The site on this target, a Tfx family DNA-binding protein, mixes exposed hydrophobic side chains on its helices with lysines, arginines and polar loops. A binder has to cover the greasy surface while accommodating the charges around it. Every statement about binding here rests on computed structures, and nothing has been measured.

Target: MSGKKTNHNNSFLTARQREILSMIRQNYKKSEIANMLKITRQDVTILEKRAIMNIEKAFNTIQMTYEDGTSVRITIDKDTQILDAIREILSTGDKMNIKIRSSIPEIFTLLRICHGEKIKNGIMGAGTEVSILLDGRLILREIA

Starting nanobody: EVQLVESGGGLVQAGGSLRLSCVASGIPSDELFIAWYRQPPGNERDWVATIVPDLIQYADSVKGRFTVSRDNAKNTLYLQMNSLEPEDTATYYCWDMLNLIWGQGTLVTVSS

Backbone model:
Amino acid sequence: MSGKKTNHNNSFLTARQREILSMIRQNYKKSEIANMLKITRQDVTILEKRAIMNIEKAFNTIQMTYEDGTSVRITIDKDTQILDAIREILSTGDKMNIKIRSSIPEIFTLLRICHGEKIKNGIMGAGTEVSILLDGRLILREIA
Amino acid sequence: EVQLVESGGGLVQAGGSLRLSCVASGIPSDELFIAWYRQPPGNERDWVATIVPDLIQYADSVKGRFTVSRDNAKNTLYLQMNSLEPEDTATYYCWDMLNLIWGQGTLVTVSS
């Protein structure tokens, strides 16, 4: 699979917004960011605010979906055997009377895409948050 | 080296039965996470059935007619196909989920 996808039509964050957030996480001062990007300190503040607002909107959208009873969330711990993770996902769907639309091989592939090289010898190297939508679709997110 | 070899395909009349084999080499028997797929002529591959430790799963279109099983001593998986219909005509493949390896396929033709 090739590298990262271009960060435009499929993200709420512009490339510049991502740059600024990355530098802030690395503890650069806003004046240093401004100098490095050749913009004003005020511009850095505006871009940061817009980036944070977009992140909050995306998060709220996801939460509203879950709060409407349209999903069931489970957490699968780091170091879980991938087959056990799949069993837990399927078992949760059964308990909630949700027919999961993915076959076992599809769930396996979703886990591999989610965790990449962190899956070794059938063991997951990171935790997984699994959202089971009411229509049986799965959304997976890697967690620490 | 990991390798999967399917066999047992052939021509069969509608209503008939056929058993496919998938021989795995280079994979320990407790790591055989295998799915059967089929590719009808001119179409994409469709999932048929999965056999992993302690779990067997079938596509709705084959439930009750197809059965998967394994012989761990021979590192071999089987797909028993009963009550075959012309729409079951396809090249059948086994796929190893852990190594991402496909077999070469075996052709099943169901005549009316």
């Amino acid at each position: 699979m090739s590298g990262k996808k271009t960060n435009h039509n499929n993200s709420f964050l512009t490339a510049r917004q991502r740059e600024i957030l990355s530098m802030i996480r690395q503890n650069y001062k806003k004046s240093e960011i401004a100098n490095m990007l050749k913009i004003t300190r005020q511009d850095v503040t505006i871009l940061e605010k817009r980036a944070i607002m977009n992140i909050e909107k995306a998060f709220n959208t996801i939460q509203m979906t879950y709060e409407d009873g349209t999903s069931v969330r489970i957490t699968i711990d780091k170091d879980t055997q991938i087959l056990d993770a799949i069993r837990e996902i399927l078992s949760t769907g059964d308990k909630m009377n949700i027919k999961i639309r993915s076959s076992i091989p599809e769930i396996f592939t979703l886990l591999r895409i989610c965790h990449g090289e962190k899956i070794k010898n059938g063991i997951m190297g990171a935790g997984t948050e699994v959202s089971i939508l009411l229509d049986g679709r799965l959304i997976l997110r890697e967690i620490a | 080296e990991v390798q999967l070899v399917e066999s047992g395909g052939g021509l069969v009349q509608a209503g008939g039965s056929l058993r496919l084999s998938c021989v795995a080499s280079g994979i320990p028997s407790d790591e055989l996470f295998i799915a059967w797929y089929r590719q009808p002529p001119g179409n994409e591959r469709d999932w048929v059935a999965t056999i992993v430790p302690d779990l067997i799963q079938y596509a709705d279109s084959v439930k009750g007619r197809f059965t998967v099983s394994r012989d761990n001593a021979k590192n071999t998986l089987y797909l028993q196909m009963n009550s075959l219909e012309p729409e079951d005509t396809a090249t059948y493949y086994c796929w190893d989920m852990l190594n991402l390896i496909w077999g070469q396929g075996t052709l099943v033709t169901v005549s009316s």

Numbering runs sequentially along each chain rather than by an antibody scheme. Mutations are always in the binder, and each design is built on the running best and compared with it.

## Thr50Arg and Leu98Phe

In CDR2, Thr50 sits against the target's Ile104 and Pro105, while Leu98 in CDR3 touches its Phe108. The modelled interface deteriorates sharply, and no reliable pose emerges. A long, charged arginine probably fits poorly on that hydrophobic pair, though this design cannot separate the mutations.

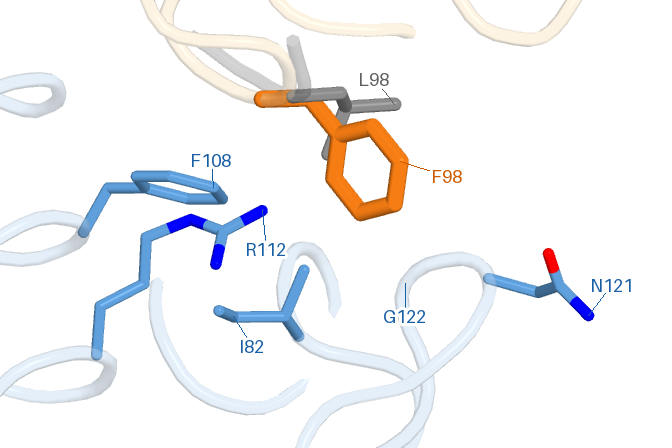
Leu98Phe laid onto the earlier pose near Phe108 and Arg112, with the old side chain gray, the new one orange and target residues blue. In every panel, a dashed line is a polar contact in that particular model; a bond that most other predictions lack is treated as absent in the text.

## Leu98Ile and Leu100Phe

Leu98 touches the target's Phe108, and its CDR3 neighbour Leu100 only grazes Phe108 and Arg112. Predicted binding is essentially unchanged. Ile98 still meets Phe108, and Phe100 reaches Tyr28, Lys29 and Arg112. CDR2, however, loses its Leu83 contacts and its salt bridge to Arg87, so gains and losses may cancel. Neither mutation is kept.

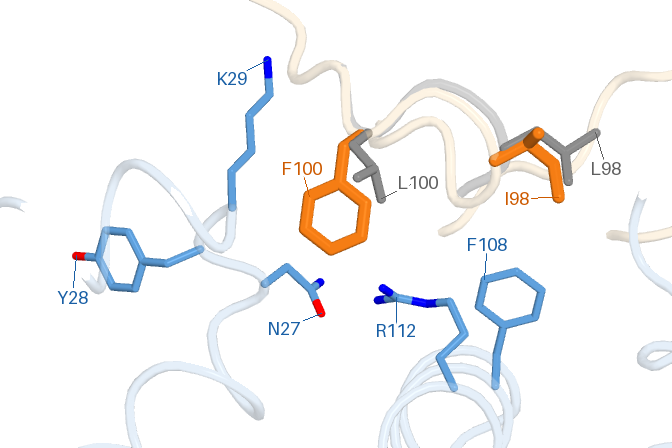
Leu100Phe and Leu98Ile near the target's Tyr28, Lys29, Phe108 and Arg112.

## Leu55Ile and Gln57Leu

Both CDR2 residues touch the target's Ile104, and Gln57 also meets Ser103 and hydrogen-bonds to the Ile104 backbone. The pair is predicted to impair binding severely. No dependable pose remains, plausibly because a leucine side chain cannot supply that hydrogen bond.

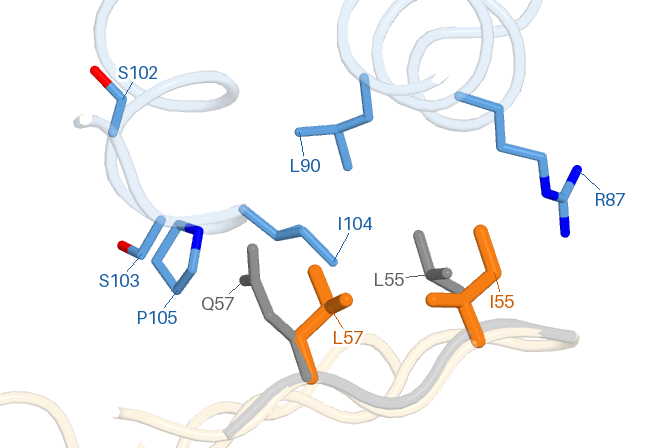
Gln57Leu and Leu55Ile laid onto the earlier pose near Ser103 and Ile104.

## Phe33Lys and Asp54Tyr

Phe33 in CDR1 rests on the target's Leu83, and Asp54 in CDR2 forms a salt bridge with Arg87. The modelled interface deteriorates, leaving the pose uncertain. Putting a charge beside a leucine and removing an arginine's partner could each contribute.

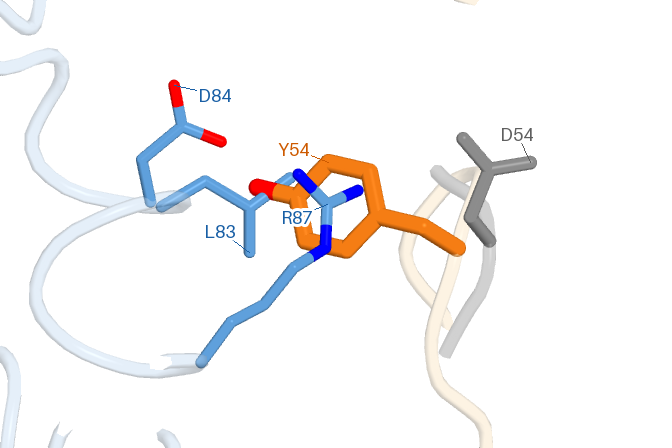
Asp54Tyr laid onto the earlier pose near Leu83, Asp84 and Arg87.

## Thr50Tyr and Val52Ile

Thr50 contacts the target's Ile104 and Pro105, and nearby Val52 contacts Leu83. These mutations are predicted to impair binding greatly, with no convincing placement of the binder. Both add bulk, which suggests that this part of CDR2 has little spare room.

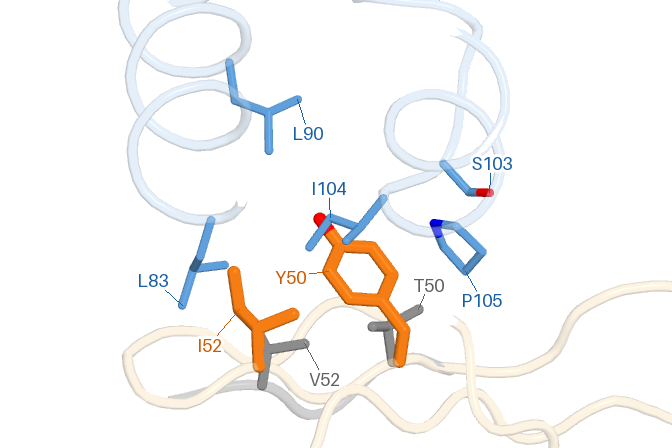
Thr50Tyr and Val52Ile laid onto the earlier pose near Leu83, Ile104 and Pro105.

## Phe33Met and Pro53Gly

Phe33 and CDR2's Pro53 both lie against the target's Leu83, and the Pro53 backbone hydrogen-bonds to Arg87. The modelled interface improves, making this the running best. Met33 touches both Leu83 and Phe108, while Gly53 merely brushes Arg87. A flexible methionine and a freer loop may settle more easily here, but neither is tested alone.

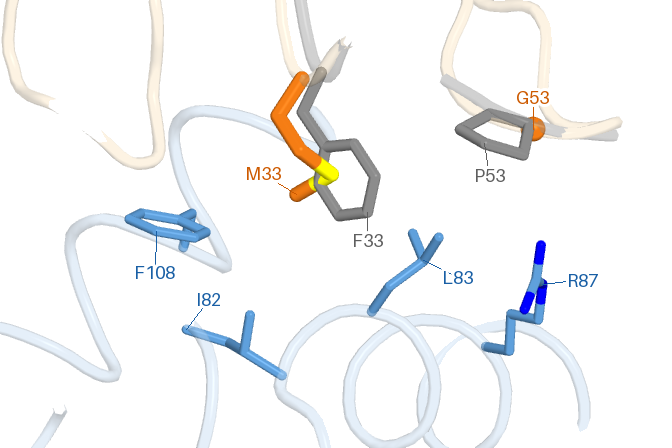
Phe33Met and Pro53Gly near the target's Ile82, Leu83, Arg87 and Phe108.

## Gly53Ala and Leu98Phe

Gly53 skims the target's Arg87, and Leu98 now only skims Phe108 and Gly122. The modelled interface holds about level, so the running best stays. Ala53 makes only faint contact. Phe98 meets Phe108 and Asn121, and its backbone hydrogen-bonds to Arg112, without net benefit. Its tolerance here points to Thr50Arg as the likelier problem in the first design.

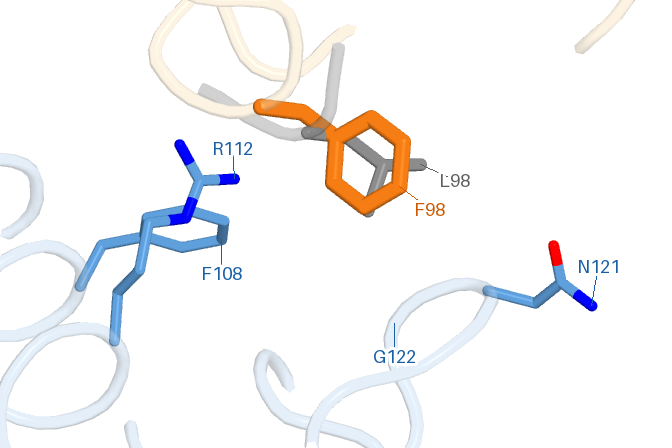
Leu98Phe near the target's Phe108, Arg112, Asn121 and Gly122.

## Val52Ala and Leu100Glu

Val52 touches the target's Leu83, and Leu100 lies along Lys29 and Arg112. Together the mutations are predicted to improve binding, and both are carried forward. Glu100 forms a salt bridge with Arg112, a natural match for this basic edge. Ala52 draws back from Leu83, perhaps making room, as the binder's Leu55 now reaches Leu83 and its Met97 reaches Ile104.

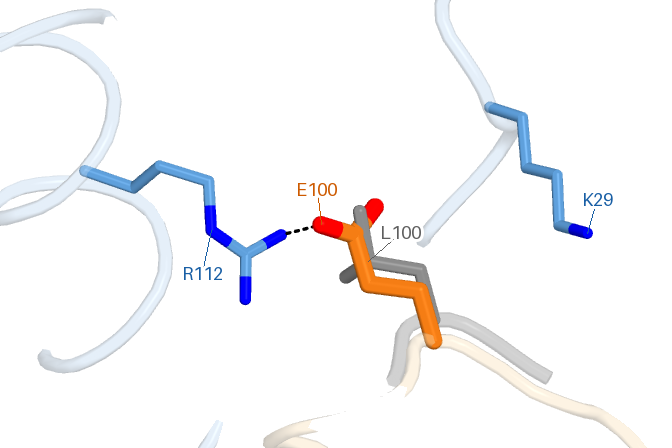
Leu100Glu near the target's Lys29 and Arg112.

## Asp30Gly and Glu31Leu

Neither CDR1 residue has a lasting contact with the target. The modelled interface improves, and this design becomes the running best. The new residues make no steady contact either, so the effect looks indirect, perhaps through a reshaped loop. The binder's Leu32 gains contact with Leu83, Ala52 with Ile104 and Trp95 with Phe108, while Leu55 leaves Leu83 and Leu98 eases off Phe108.

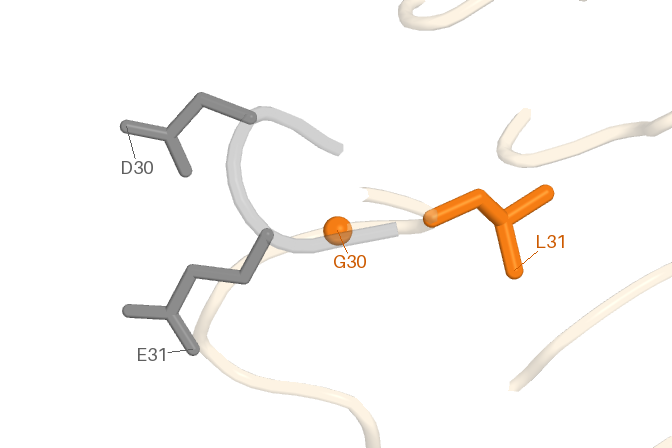
Asp30Gly and Glu31Leu, with no target residue close enough to be drawn.

## Asp54Phe and Leu98Lys

Asp54 pairs with the target's Arg87, and Leu98 lightly touches Ile82, Phe108 and Gly122. A steep deterioration of the modelled interface follows. The pose shifts, Phe54 only grazes Arg87, and the contacts just gained by Leu32, Ala52 and Trp95 disappear. The lost salt bridge probably matters, and Lys98 may also be unwelcome near the positive Arg112.

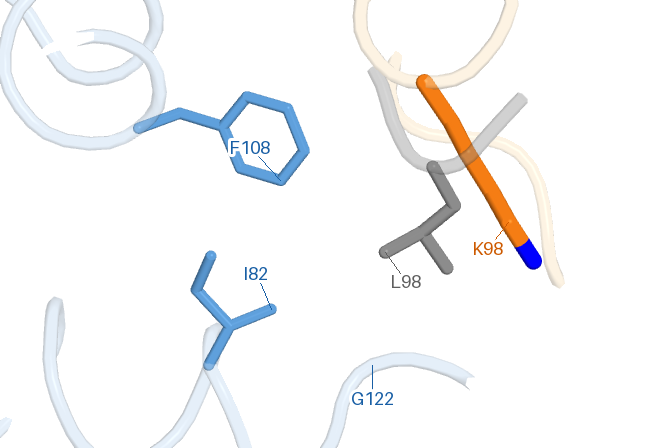
Leu98Lys near the target's Ile82, Phe108 and Gly122.

## Gln57Arg and Ile101Gln

Gln57 touches the target's Ser103 and Ile104 and hydrogen-bonds to the latter's backbone, while Ile101 in CDR3 just brushes Lys29. The mutations are predicted to impair binding heavily. Arg57 still touches Ile104 but loses the hydrogen bond and Ser103, and Gln101 has no stable contact. Arginine, though polar, apparently cannot reproduce glutamine's geometry.

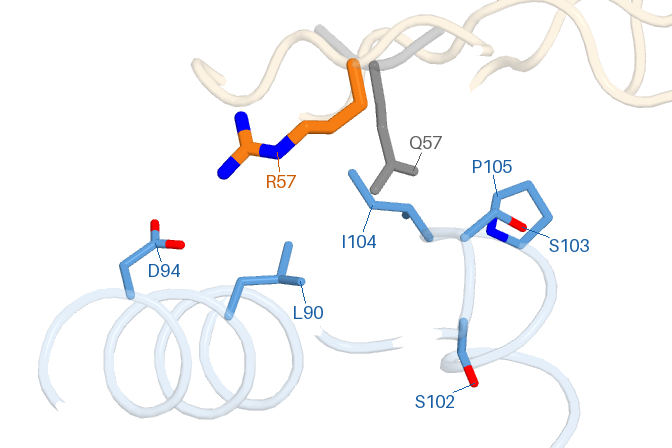
Gln57Arg near the target's Ser102, Ser103, Ile104 and Pro105.

## Gly53Val and Leu98Tyr

Gly53 is in faint contact with the target's Leu83 and Arg87, as Leu98 is with Ile82, Phe108 and Gly122. Here the modelled interface deteriorates badly. Val53 meets Leu83, and Tyr98 meets Phe108 and Asn121 and makes hydrogen bonds involving Arg112 and Gly122. Yet the pose shifts, and Leu32, Ala52 and Trp95 lose hydrophobic contacts. The added bulk seems to buy local contacts at the expense of overall fit.

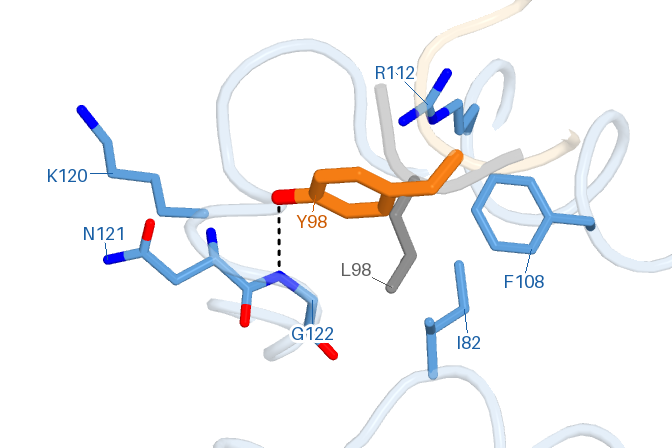
Leu98Tyr near the target's Phe108, Arg112, Asn121 and Gly122.

## Leu32Ile and Met97Asn

Leu32 in CDR1 rests on the target's Leu83, and Met97 in CDR3 spans Ile104, Pro105 and Phe108. The pair is predicted to impair binding drastically. In a shifted pose, Ile32 loses Leu83, Asn97 hardly reaches Pro105 and Phe108, and the binder's Trp95 comes off both. Asparagine is probably too short and polar for this patch.

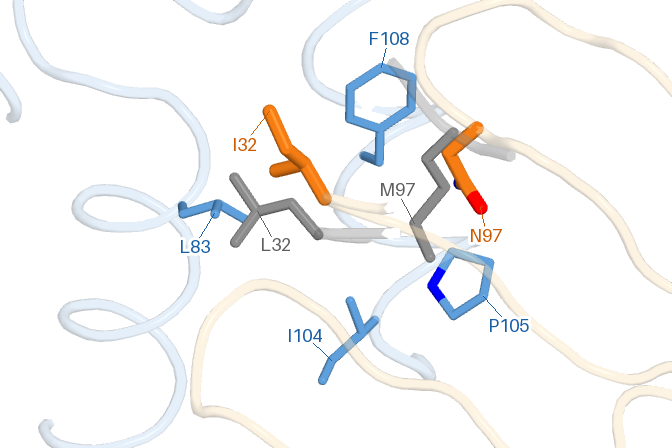
Met97Asn and Leu32Ile near the target's Leu83, Ile104, Pro105 and Phe108.

## Met33Tyr and Gly53Glu

Met33 touches the target's Leu83, and Gly53 grazes Leu83 and Arg87. The modelled interface deteriorates. Both new residues contact Leu83, and Glu53 adds a salt bridge to Arg87, but Leu32 loses Leu83 and Ala52 loses Ile104. Crowding around Leu83 may outweigh the charge pair.

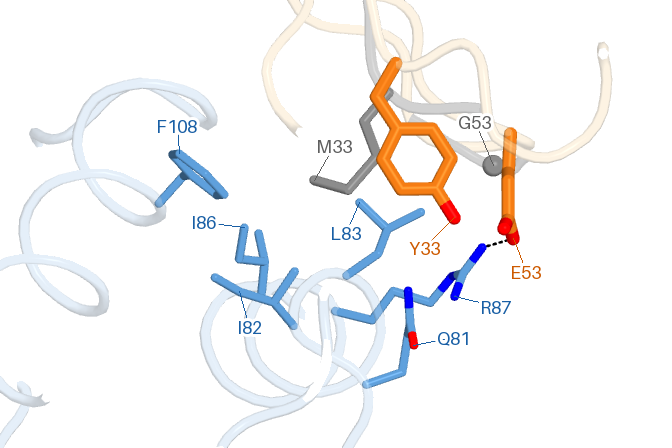
Met33Tyr and Gly53Glu near the target's Leu83, Arg87 and Phe108.

## Gln57Trp and Trp95Leu

Gln57 holds the target's Ile104 backbone, and Trp95 in CDR3 covers Asn27, Pro105 and Phe108. This combination is predicted to impair binding severely and yields no trustworthy pose. A large ring probably cannot replace the glutamine, and leucine offers much less surface than tryptophan.

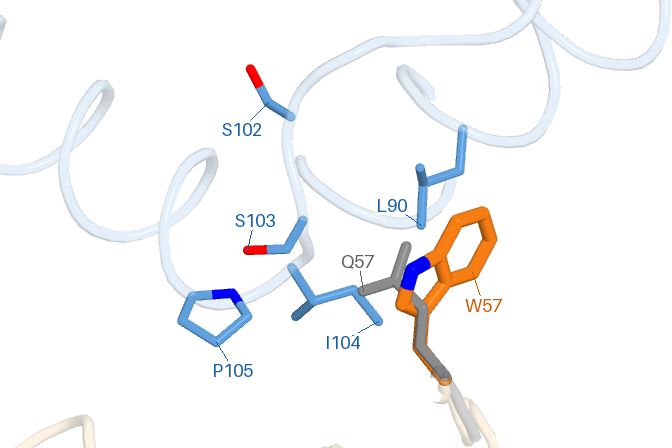
Gln57Trp laid near the target's Ser103, Ile104 and Pro105.

## Leu55Tyr and Leu98Arg

Leu55 lies against the target's Arg87 and Ile104, while Leu98 skims Ile82, Phe108 and Gly122. The modelled interface deteriorates greatly. Tyr55 keeps Ile104 and trades Arg87 for Leu90, Arg98 finds no steady partner, and Leu32 and Trp95 lose Leu83 and Phe108 respectively. Either the larger ring or a positive charge near Arg112 could be responsible.

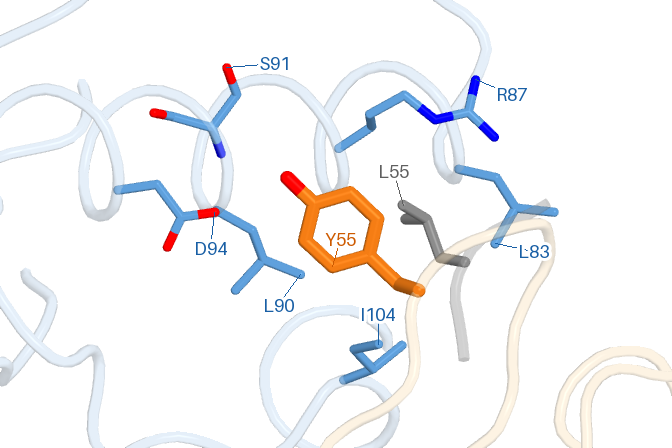
Leu55Tyr near the target's Leu83, Arg87, Leu90 and Ile104.

## What the predictions favor

The best design overall carries Asp30Gly, Glu31Leu, Phe33Met, Val52Ala, Pro53Gly and Leu100Glu. Its predicted binding is far better than the start's, although confidence in the modelled interface is moderate.

Final nanobody: EVQLVESGGGLVQAGGSLRLSCVASGIPSGLLMIAWYRQPPGNERDWVATIAGDLIQYADSVKGRFTVSRDNAKNTLYLQMNSLEPEDTATYYCWDMLNEIWGQGTLVTVSS

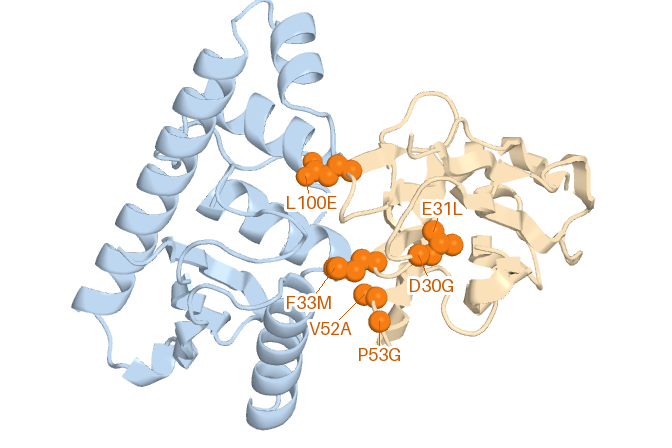
The final complex, with the target pale blue, the binder pale orange and the side chains changed from the start as orange spheres.

The predictions favor hydrophobic cover for the target's Leu83, supplied by the binder's Leu32 and Met33, and for Ile104, Pro105 and Phe108, shared among Trp47, Thr50, Ala52, Leu55, Trp95 and Met97. They favor glutamine at binder position 57 to hydrogen-bond to the Ile104 backbone. Around this core, acidic Asp54, Asp60 and Glu100 pair with the target's Arg87, Lys99 and Arg112, while framework Tyr37 and Trp102 hydrogen-bond to Asn27.

Because mutations come in pairs, individual preferences remain inferences. The models favor small residues at binder positions 50, 52 and 53 and a nonpolar one at 98. They argue against replacing Gln57 or Asp54, putting positive charges beside the hydrophobic patch, shortening Trp95 or Met97, and adding bulk that gains a local contact but displaces the core.